Researcher: The target is the AlpA family phage regulatory protein from Dyella monticola.

Target sequence: MTLPVYVRAADIYTNRKANKIGLLPISRSTWWEWVSAGKAPKPIKLSSRVTAWRTAEVLAFAESQSGVGA

Starting nanobody, numbered sequentially: QVQLVESGGGSVQAGGSLRLSCVASGDILSIIARGWFRQAPGKEREGVAALLLALRVAYYADSVKGRFTVSLDNAKNTVYLQMNSLKPEDTALYYCAAGNRIRRDFLSPENYDYWGQGTQVTVSA

Structure prediction before any mutation:
């Protein structure tokens, strides 16, 4: 597989204003609400200014939301 | 609602090439994955290639790796399947598909919600 090890928030949420498809069909604010509530995978700080998620954890999370949590 | 239209099928001799196209219209921003499937007479529909749109990551069935390439023209909402080094066993009705769910088996037809009508590919020996 050629998946990146990490993804950033902009790869995860869908930005309808920018016509950019994310890994999930949710808004930026919904993603950060889920992170803040502990519903989404915990972020990893790659540096003081760079927050990321492990790609595998985001995909597993997205799979847990499909079919039921849609 | 998403609509998908395939084109580019035809007949070629073994060793030849074809390029399939799949144009999407409708609520395409809800689509997370695009896939190509095929079905030969008397067989189950099988996954050929898939594209995870957000990351542009491609998945291929082992039987087509190195011969087929999936790609996206985002401006035209079109996914392509470039098929090279074609073999008689590649003969099938080819479908494009689109899904709004992530299940990590992107080559399973169960994960796709929208389907095209199919385009025939025939490869003669």
């Amino acid at each position: 597989m050629t998946l990146p090890v990490y993804v950033r928030a902009a790869d995860i949420y869908t930005n309808r204003k920018a016509n950019k498809i994310g890994l999930l069909p949710i808004s930026r604010s919904t993603w950060w609400e889920w992170v803040s509530a502990g519903k989404a995978p915990k972020p990893i700080k790659l540096s003081s200014r760079v927050t990321a998620w492990r790609t595998a954890e985001v995909l597993a999370f997205a799979e847990s939301q499909s079919g039921v949590g849609a | 609602q998403v609509q998908l239209v395939e084109s580019g099928g035809g007949s070629v001799q073994a060793g030849g090439s074809l390029r399939l196209s799949c144009v999407a219209s409708g609520d395409i921003l809800s689509i997370i994955a695009r896939g190509w499937f095929r079905q030969a007479p008397g067989k189950e529909r099988e996954g050929v290639a898939a594209l995870l749109l957000a990351l542009r990551v491609a998945y291929y069935a082992d039987s087509v790796k190195g011969r087929f390439t999936v790609s996206l023209d985002n401006a035209k909402n079109t996914v392509y399947l470039q098929m090279n080094s074609l073999k008689p066993e590649d003969t099938a009705l080819y479908y494009c598909a689109a899904g709004n769910r992530i299940r990590r088996d992107f080559l399973s037809p169960e994960n796709y919600d929208y389907w095209g009508q199919g385009t025939q590919v025939t490869v003669s020996a």

Modeller: All structures here are computed, and every outcome is judged from those models rather than measured.

Researcher: What do the binder edits S30D, I31W and L53G do?

Modeller: The modelled interface deteriorates sharply, leaving no reliable pose. In CDR1, Ser30 and Ile31 only graze target Arg16 and Ile21 respectively, while Leu53 in CDR2 packs against that Ile21. Glycine removes this hydrophobic contact and tryptophan may crowd its surroundings, but the effects cannot be separated.

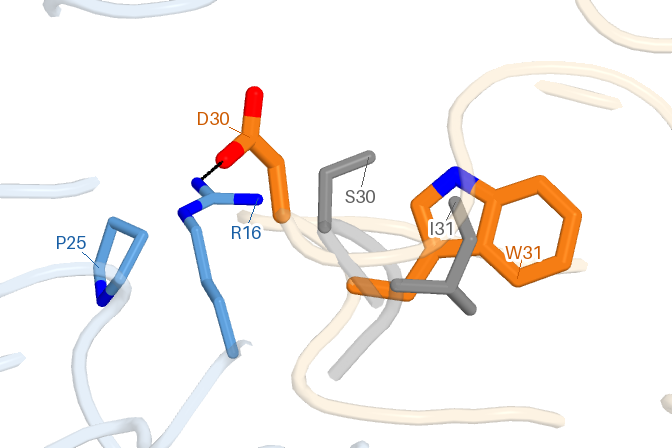
S30D and I31W near target Arg16 and Pro25, with old side chains gray, new ones orange and target residues blue. Only one of the repeated predictions is pictured each time, with dashes for its possible hydrogen bonds; a bond that most other predictions lack is treated as absent in the text.

Researcher: How about I32E, L55F and R104F?

Modeller: A large predicted loss, again without a dependable pose. Binder Leu55 sits among target Pro4, Val7, Asp11 and Leu23, where a ring may not fit. Phenylalanine cannot keep the salt bridge from CDR3's Arg104 to target Glu63, and I32E puts charge near a hydrophobic stretch.

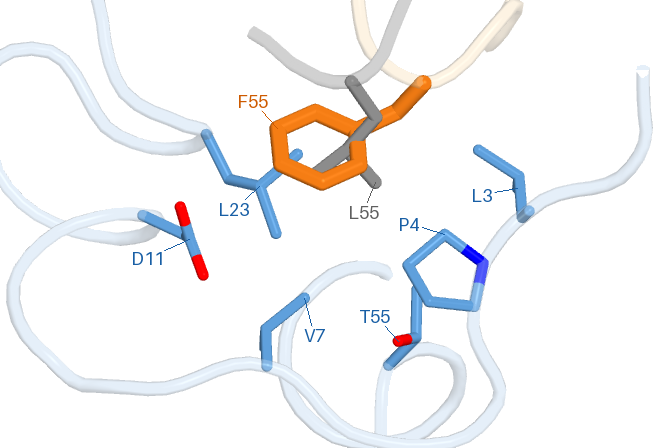
L55F with target Pro4, Val7, Asp11 and Leu23.

Researcher: And L29F, L53I and A58P?

Modeller: This variant is predicted to be beneficial and becomes the running best. Phe29 keeps leucine's contacts with target Arg16, Asn19 and Ile21 and also reaches Thr14. Ile53 still meets target Ile21, and Pro58 brushes target Met1. Broader packing or a stiffer CDR2 could explain the gain.

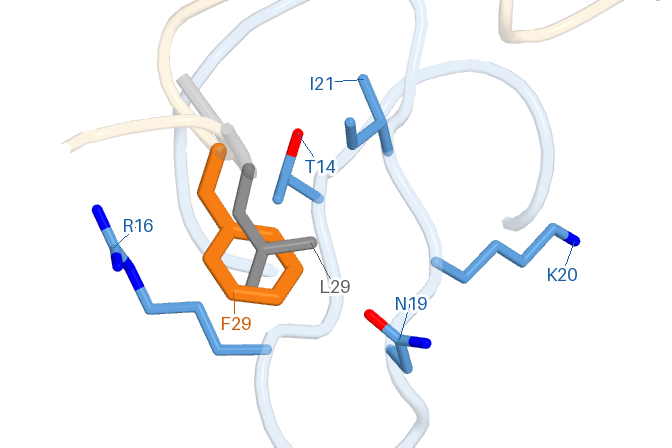
L29F with target Thr14, Arg16, Asn19 and Ile21.

Researcher: From there, what about F29Y and S30R?

Modeller: They are predicted to be neutral, so the running best stays. Tyr29 hydrogen-bonds to target Asn19 but gives up packing against Thr14 and Ile21, perhaps an even trade. Arg30 merely skims target Pro25.

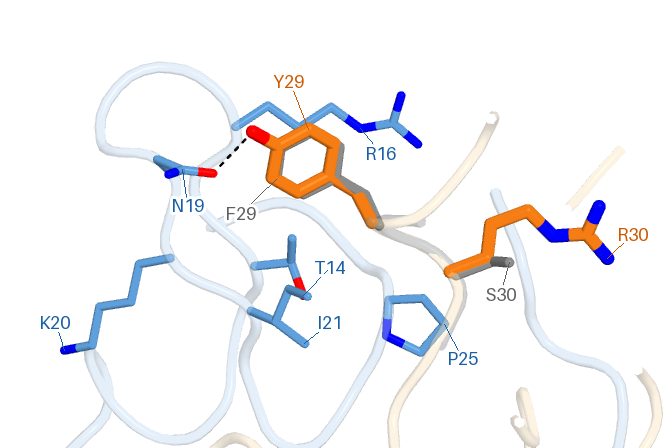
F29Y and S30R with target Arg16, Asn19, Ile21 and Pro25.

Researcher: Suppose the edits are F29M, L52Q and R101Y.

Modeller: They are predicted to be strongly deleterious. Met29 trades target Thr14 for Lys20, and Gln52 reaches target Leu3 but puts a polar amide against Leu23. Tyr101 abandons arginine's contacts with target Ser66 and the Ala70 backbone for Leu24, Pro25 and Ala62. Binder Ile102 also loses target Leu23 and Leu59, suggesting that CDR3 is displaced.

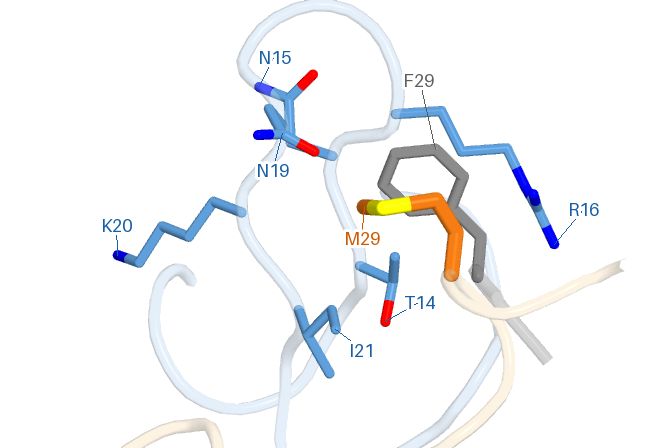
F29M with target Thr14, Arg16, Asn19, Lys20 and Ile21.

Researcher: What if F29Y and S30R come with F106Y?

Modeller: The modelled interface is about as good as the running best, which stays. Tyr29 keeps all of phenylalanine's partners and hydrogen-bonds to target Asn19, yet brings no clear benefit. Arg30 again grazes target Pro25, and binder position 106 has no lasting contact with either ring.

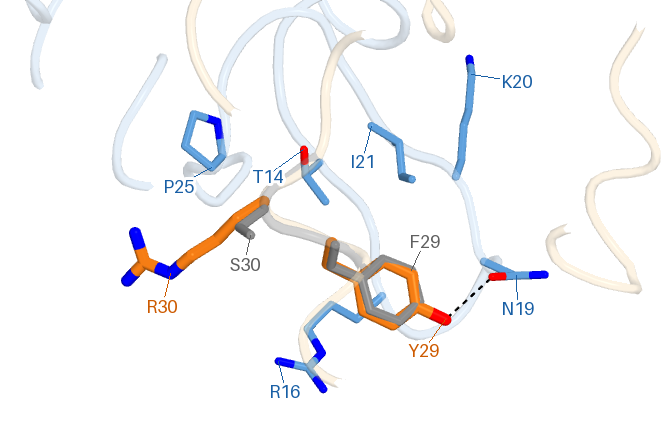
F29Y and S30R with target Thr14, Arg16, Asn19, Ile21 and Pro25.

Researcher: And I31V with F106Y?

Modeller: A predicted loss. Val31, like isoleucine, only brushes target Ile21, and Tyr106 grazes target Leu59. Binder Ile102 exchanges target Leu23 for Glu63. Since adding F106Y makes no difference in the previous variant, I31V is the likelier cause, though its contacts do not show why.

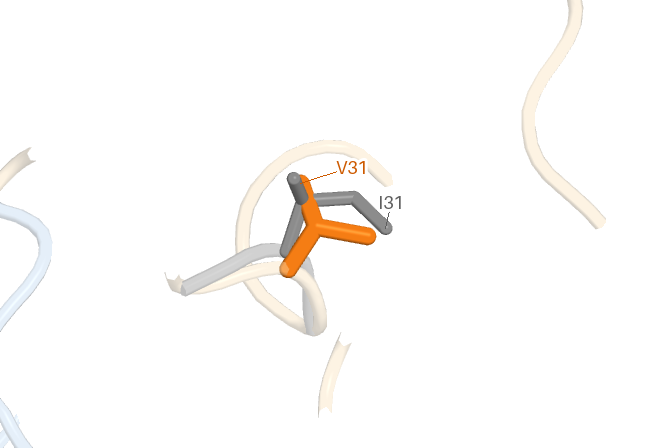
I31V, with no target residue close enough to be drawn.

Researcher: How do F29E, L55F and V57Y fare?

Modeller: The modelled interface deteriorates severely, and no pose is trustworthy. Glu29 puts a charge where a ring lies against target Thr14, Arg16, Asn19 and Ile21. The other edits enlarge Leu55 and Val57, CDR2 residues resting on the target's N-terminal segment, and may overfill that space.

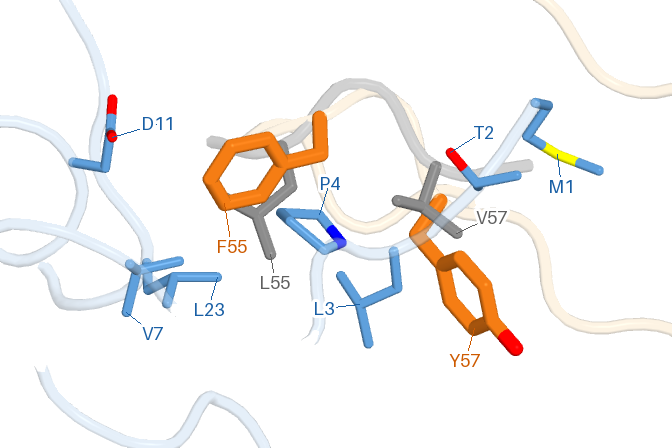
L55F and V57Y with target Leu3, Pro4, Val7, Asp11 and Leu23.

Researcher: What about F29S with L55F?

Modeller: A large predicted loss, with no settled pose. Serine is probably too small to cover phenylalanine's patch around target Ile21. Every variant containing L55F has lost its pose, which suggests a tight fit around binder Leu55, although that edit never appears alone.

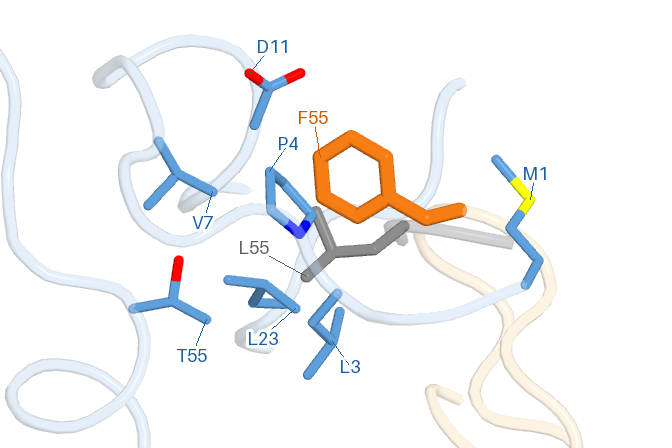
L55F with target Leu3, Pro4, Val7, Asp11 and Leu23.

Researcher: Then F29Y, P58I and R101Y?

Modeller: These are predicted to be deleterious. Tyr29 hydrogen-bonds to target Asn19 but loses Thr14, and Ile58 touches target Met1 as lightly as proline does. Tyr101 keeps target Ser66 but loses the hydrogen bond to the Ala70 backbone. F29Y is tolerated in earlier variants, so the other two edits are more suspect.

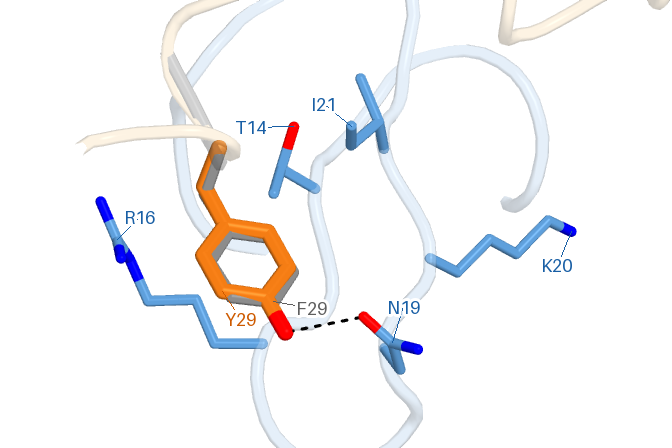
F29Y with target Thr14, Arg16, Asn19 and Ile21.

Researcher: What comes of I102F and R104G in CDR3?

Modeller: The modelled interface deteriorates. Phe102 keeps target Leu59 and Ala62 and swaps Leu23 for Glu63. Arg104 only lightly touches target Ala56, Ala60 and Glu63 in the running best, and glycine retains just the last. Removing a positive charge near that glutamate, or loosening the loop, may be costly.

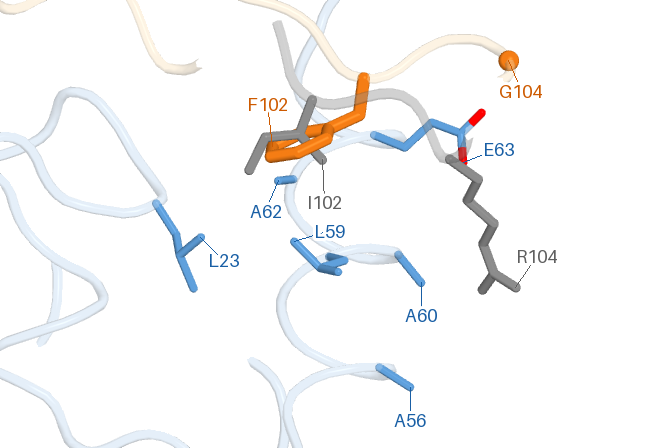
I102F and R104G with target Leu23, Leu59, Ala62 and Glu63.

Researcher: And I28V, F29L and I102M?

Modeller: A predicted gain, and all three carry into the new running best. Met102 lies against target Leu59, Ala62 and Glu63, leaving Leu23, and its backbone hydrogen-bonds to Ser66. Flexible methionine may suit this helix face. Leu29 gives up target Thr14, so that contact looks dispensable, and Val28 still grazes target Ile21. Binder Val57, Pro58 and Arg104 gain packing against target Thr2, Met1 and Leu59 respectively. No single edit can take the credit.

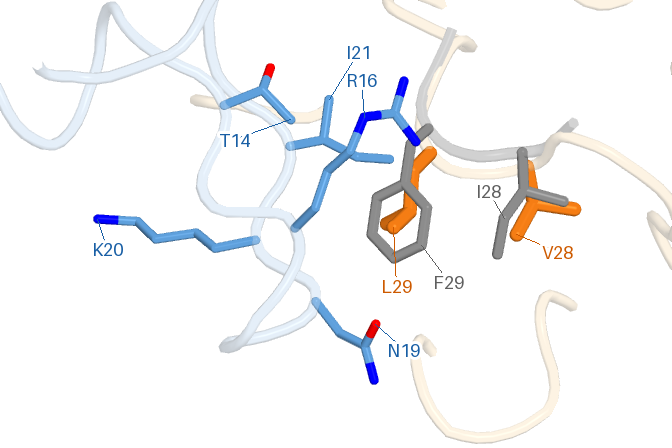
F29L and I28V with target Thr14, Arg16, Asn19 and Ile21.

Researcher: On that design, what do S30R and D113N do?

Modeller: The pair is predicted to be neutral and is not kept. Arg30 brings a like charge near target Arg16, with no evident net penalty. Binder position 113 has no stable target contact before or after.

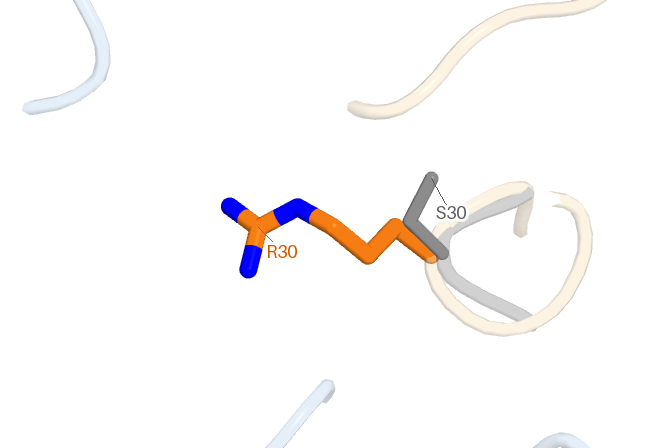
S30R, with no target residue near enough to be drawn.

Researcher: How about I31V and R103S?

Modeller: They are predicted to be deleterious. Val31 still brushes target Ile21. Arg103 lightly touches target Glu63 and Ser66, whereas serine reaches only Glu63 and offers it no opposite charge. Binder Val57 and Pro58 also lose their packing against target Thr2 and Met1, so the whole pose may shift subtly.

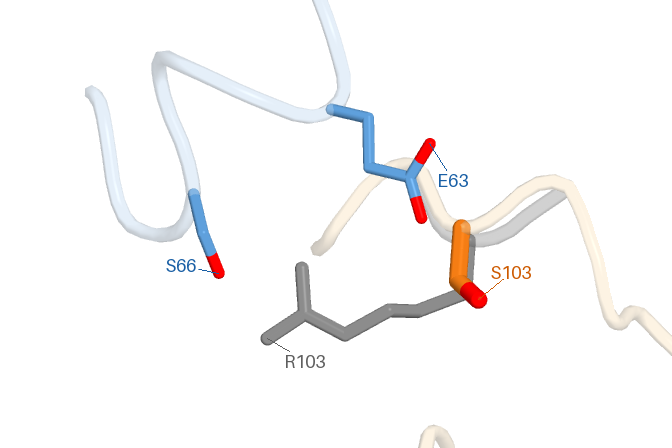
R103S with target Glu63 and Ser66.

Researcher: And S30D with G99M?

Modeller: The modelled interface improves, making this the running best. Where serine only grazes target Arg16, Asp30 forms a salt bridge, while binder Asp27 loses its own. The bridge therefore moves, perhaps to a better geometry. Met99 has no steady target contact, but could help by shaping CDR3. S30D also belongs to the first variant, so that loss probably owes more to its companions.

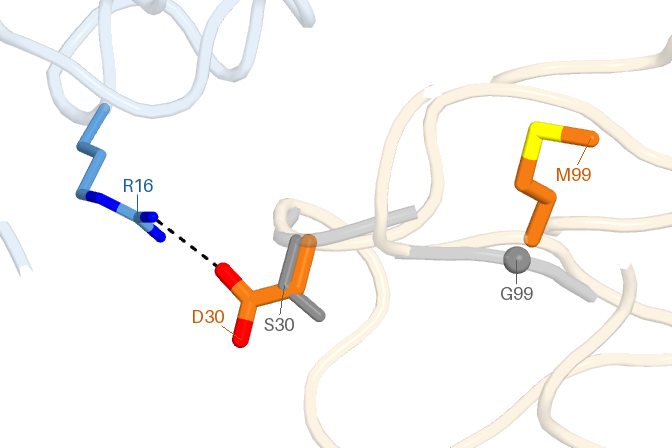
S30D and G99M with target Arg16.

Researcher: What about I31V, A54L and R101K?

Modeller: A large predicted loss, with no reliable pose. Binder Ala54 lies against target Gly22 and Leu23, where leucine may be too bulky. Lysine keeps the charge of Arg101 but may not reproduce its packing against target Ser66. I31V, present in two earlier losses, further clouds the blame.

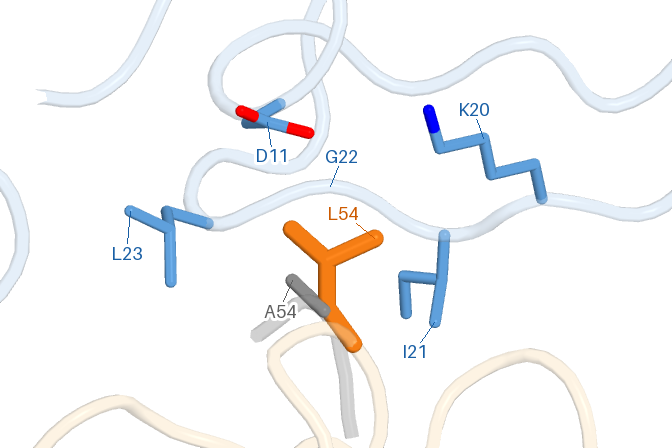
A54L with target Asp11, Ile21, Gly22 and Leu23.

Researcher: How do L29R and R104F turn out?

Modeller: They are predicted to be strongly deleterious, and the pose becomes uncertain. Arg29 would place a positive charge beside target Arg16, on a patch that leucine covers. Arg104 packs along target Leu59, Ala60 and Glu63 and forms a salt bridge with that glutamate, which phenylalanine cannot do.

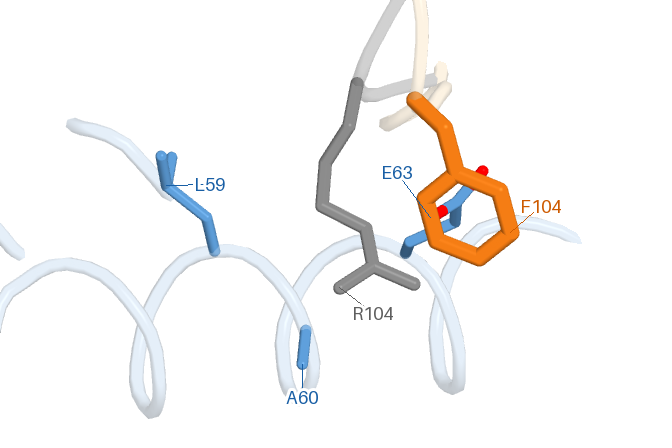
R104F, with the variant laid onto the earlier design's pose, beside target Leu59, Ala60 and Glu63.

Researcher: And M102L with R104N?

Modeller: The modelled interface deteriorates. Leu102 keeps target Leu59, Ala62 and the backbone hydrogen bond to Ser66, but no longer reaches Glu63. Asn104 hydrogen-bonds to target Glu63 and the Leu59 backbone, yet loses Ala60 and the salt bridge. The new bonds apparently do not make up for what the pair removes.

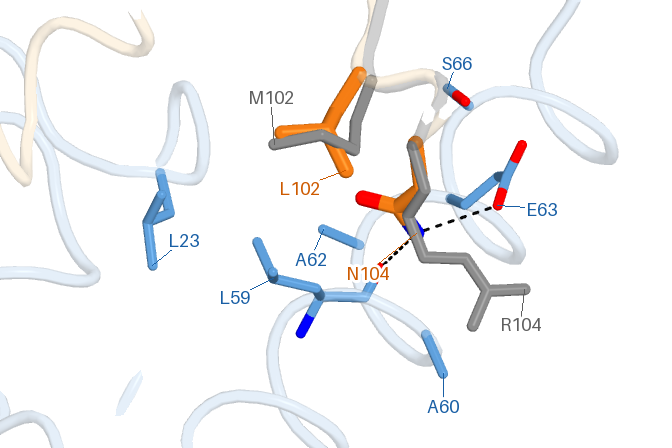
M102L and R104N with target Leu59, Ala60, Ala62, Glu63 and Ser66.

Researcher: Which design is best overall?

Modeller: The running best reached through S30D and G99M. It also carries I28V, L53I, A58P and I102M, with Leu29 restored. Its modelled interface is confident and far better than the starting one.

Final sequence: QVQLVESGGGSVQAGGSLRLSCVASGDVLDIIARGWFRQAPGKEREGVAALLIALRVPYYADSVKGRFTVSLDNAKNTVYLQMNSLKPEDTALYYCAAMNRMRRDFLSPENYDYWGQGTQVTVSA

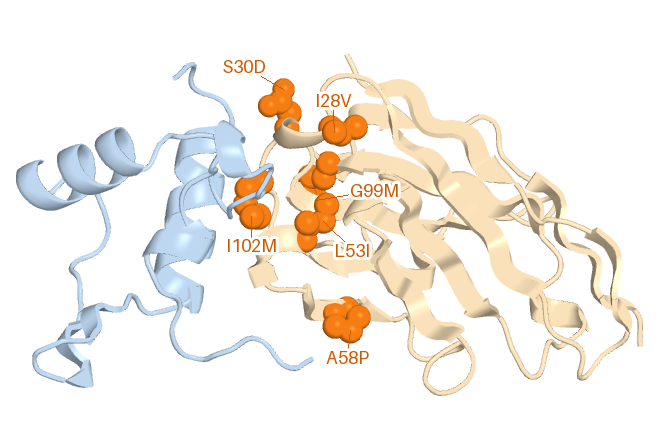
The final complex, with the target pale blue, the binder pale orange and side chains that differ from the start as orange spheres.

Researcher: So what does this target want from a binder?

Modeller: The predictions favor a nonpolar center flanked by complementary charges. In CDR2, binder Leu52, Ile53, Ala54, Leu55 and Val57 cover target Ile21 to Leu23 and the N-terminal segment. In CDR1, they favor leucine or an aromatic ring at 29, against target Asn19 and Ile21, and aspartate at 30 facing target Arg16. In CDR3, they favor Met102 against target Leu59 and Ala62, with arginines at 101, 103 and 104 along the helix bearing target Glu63 and Ser66.

Because the edits come in groups, the cautions are inferences: avoid extra bulk at binder positions 54 and 55, charged or tiny residues at 29, trimming Ile31, and replacing those three arginines.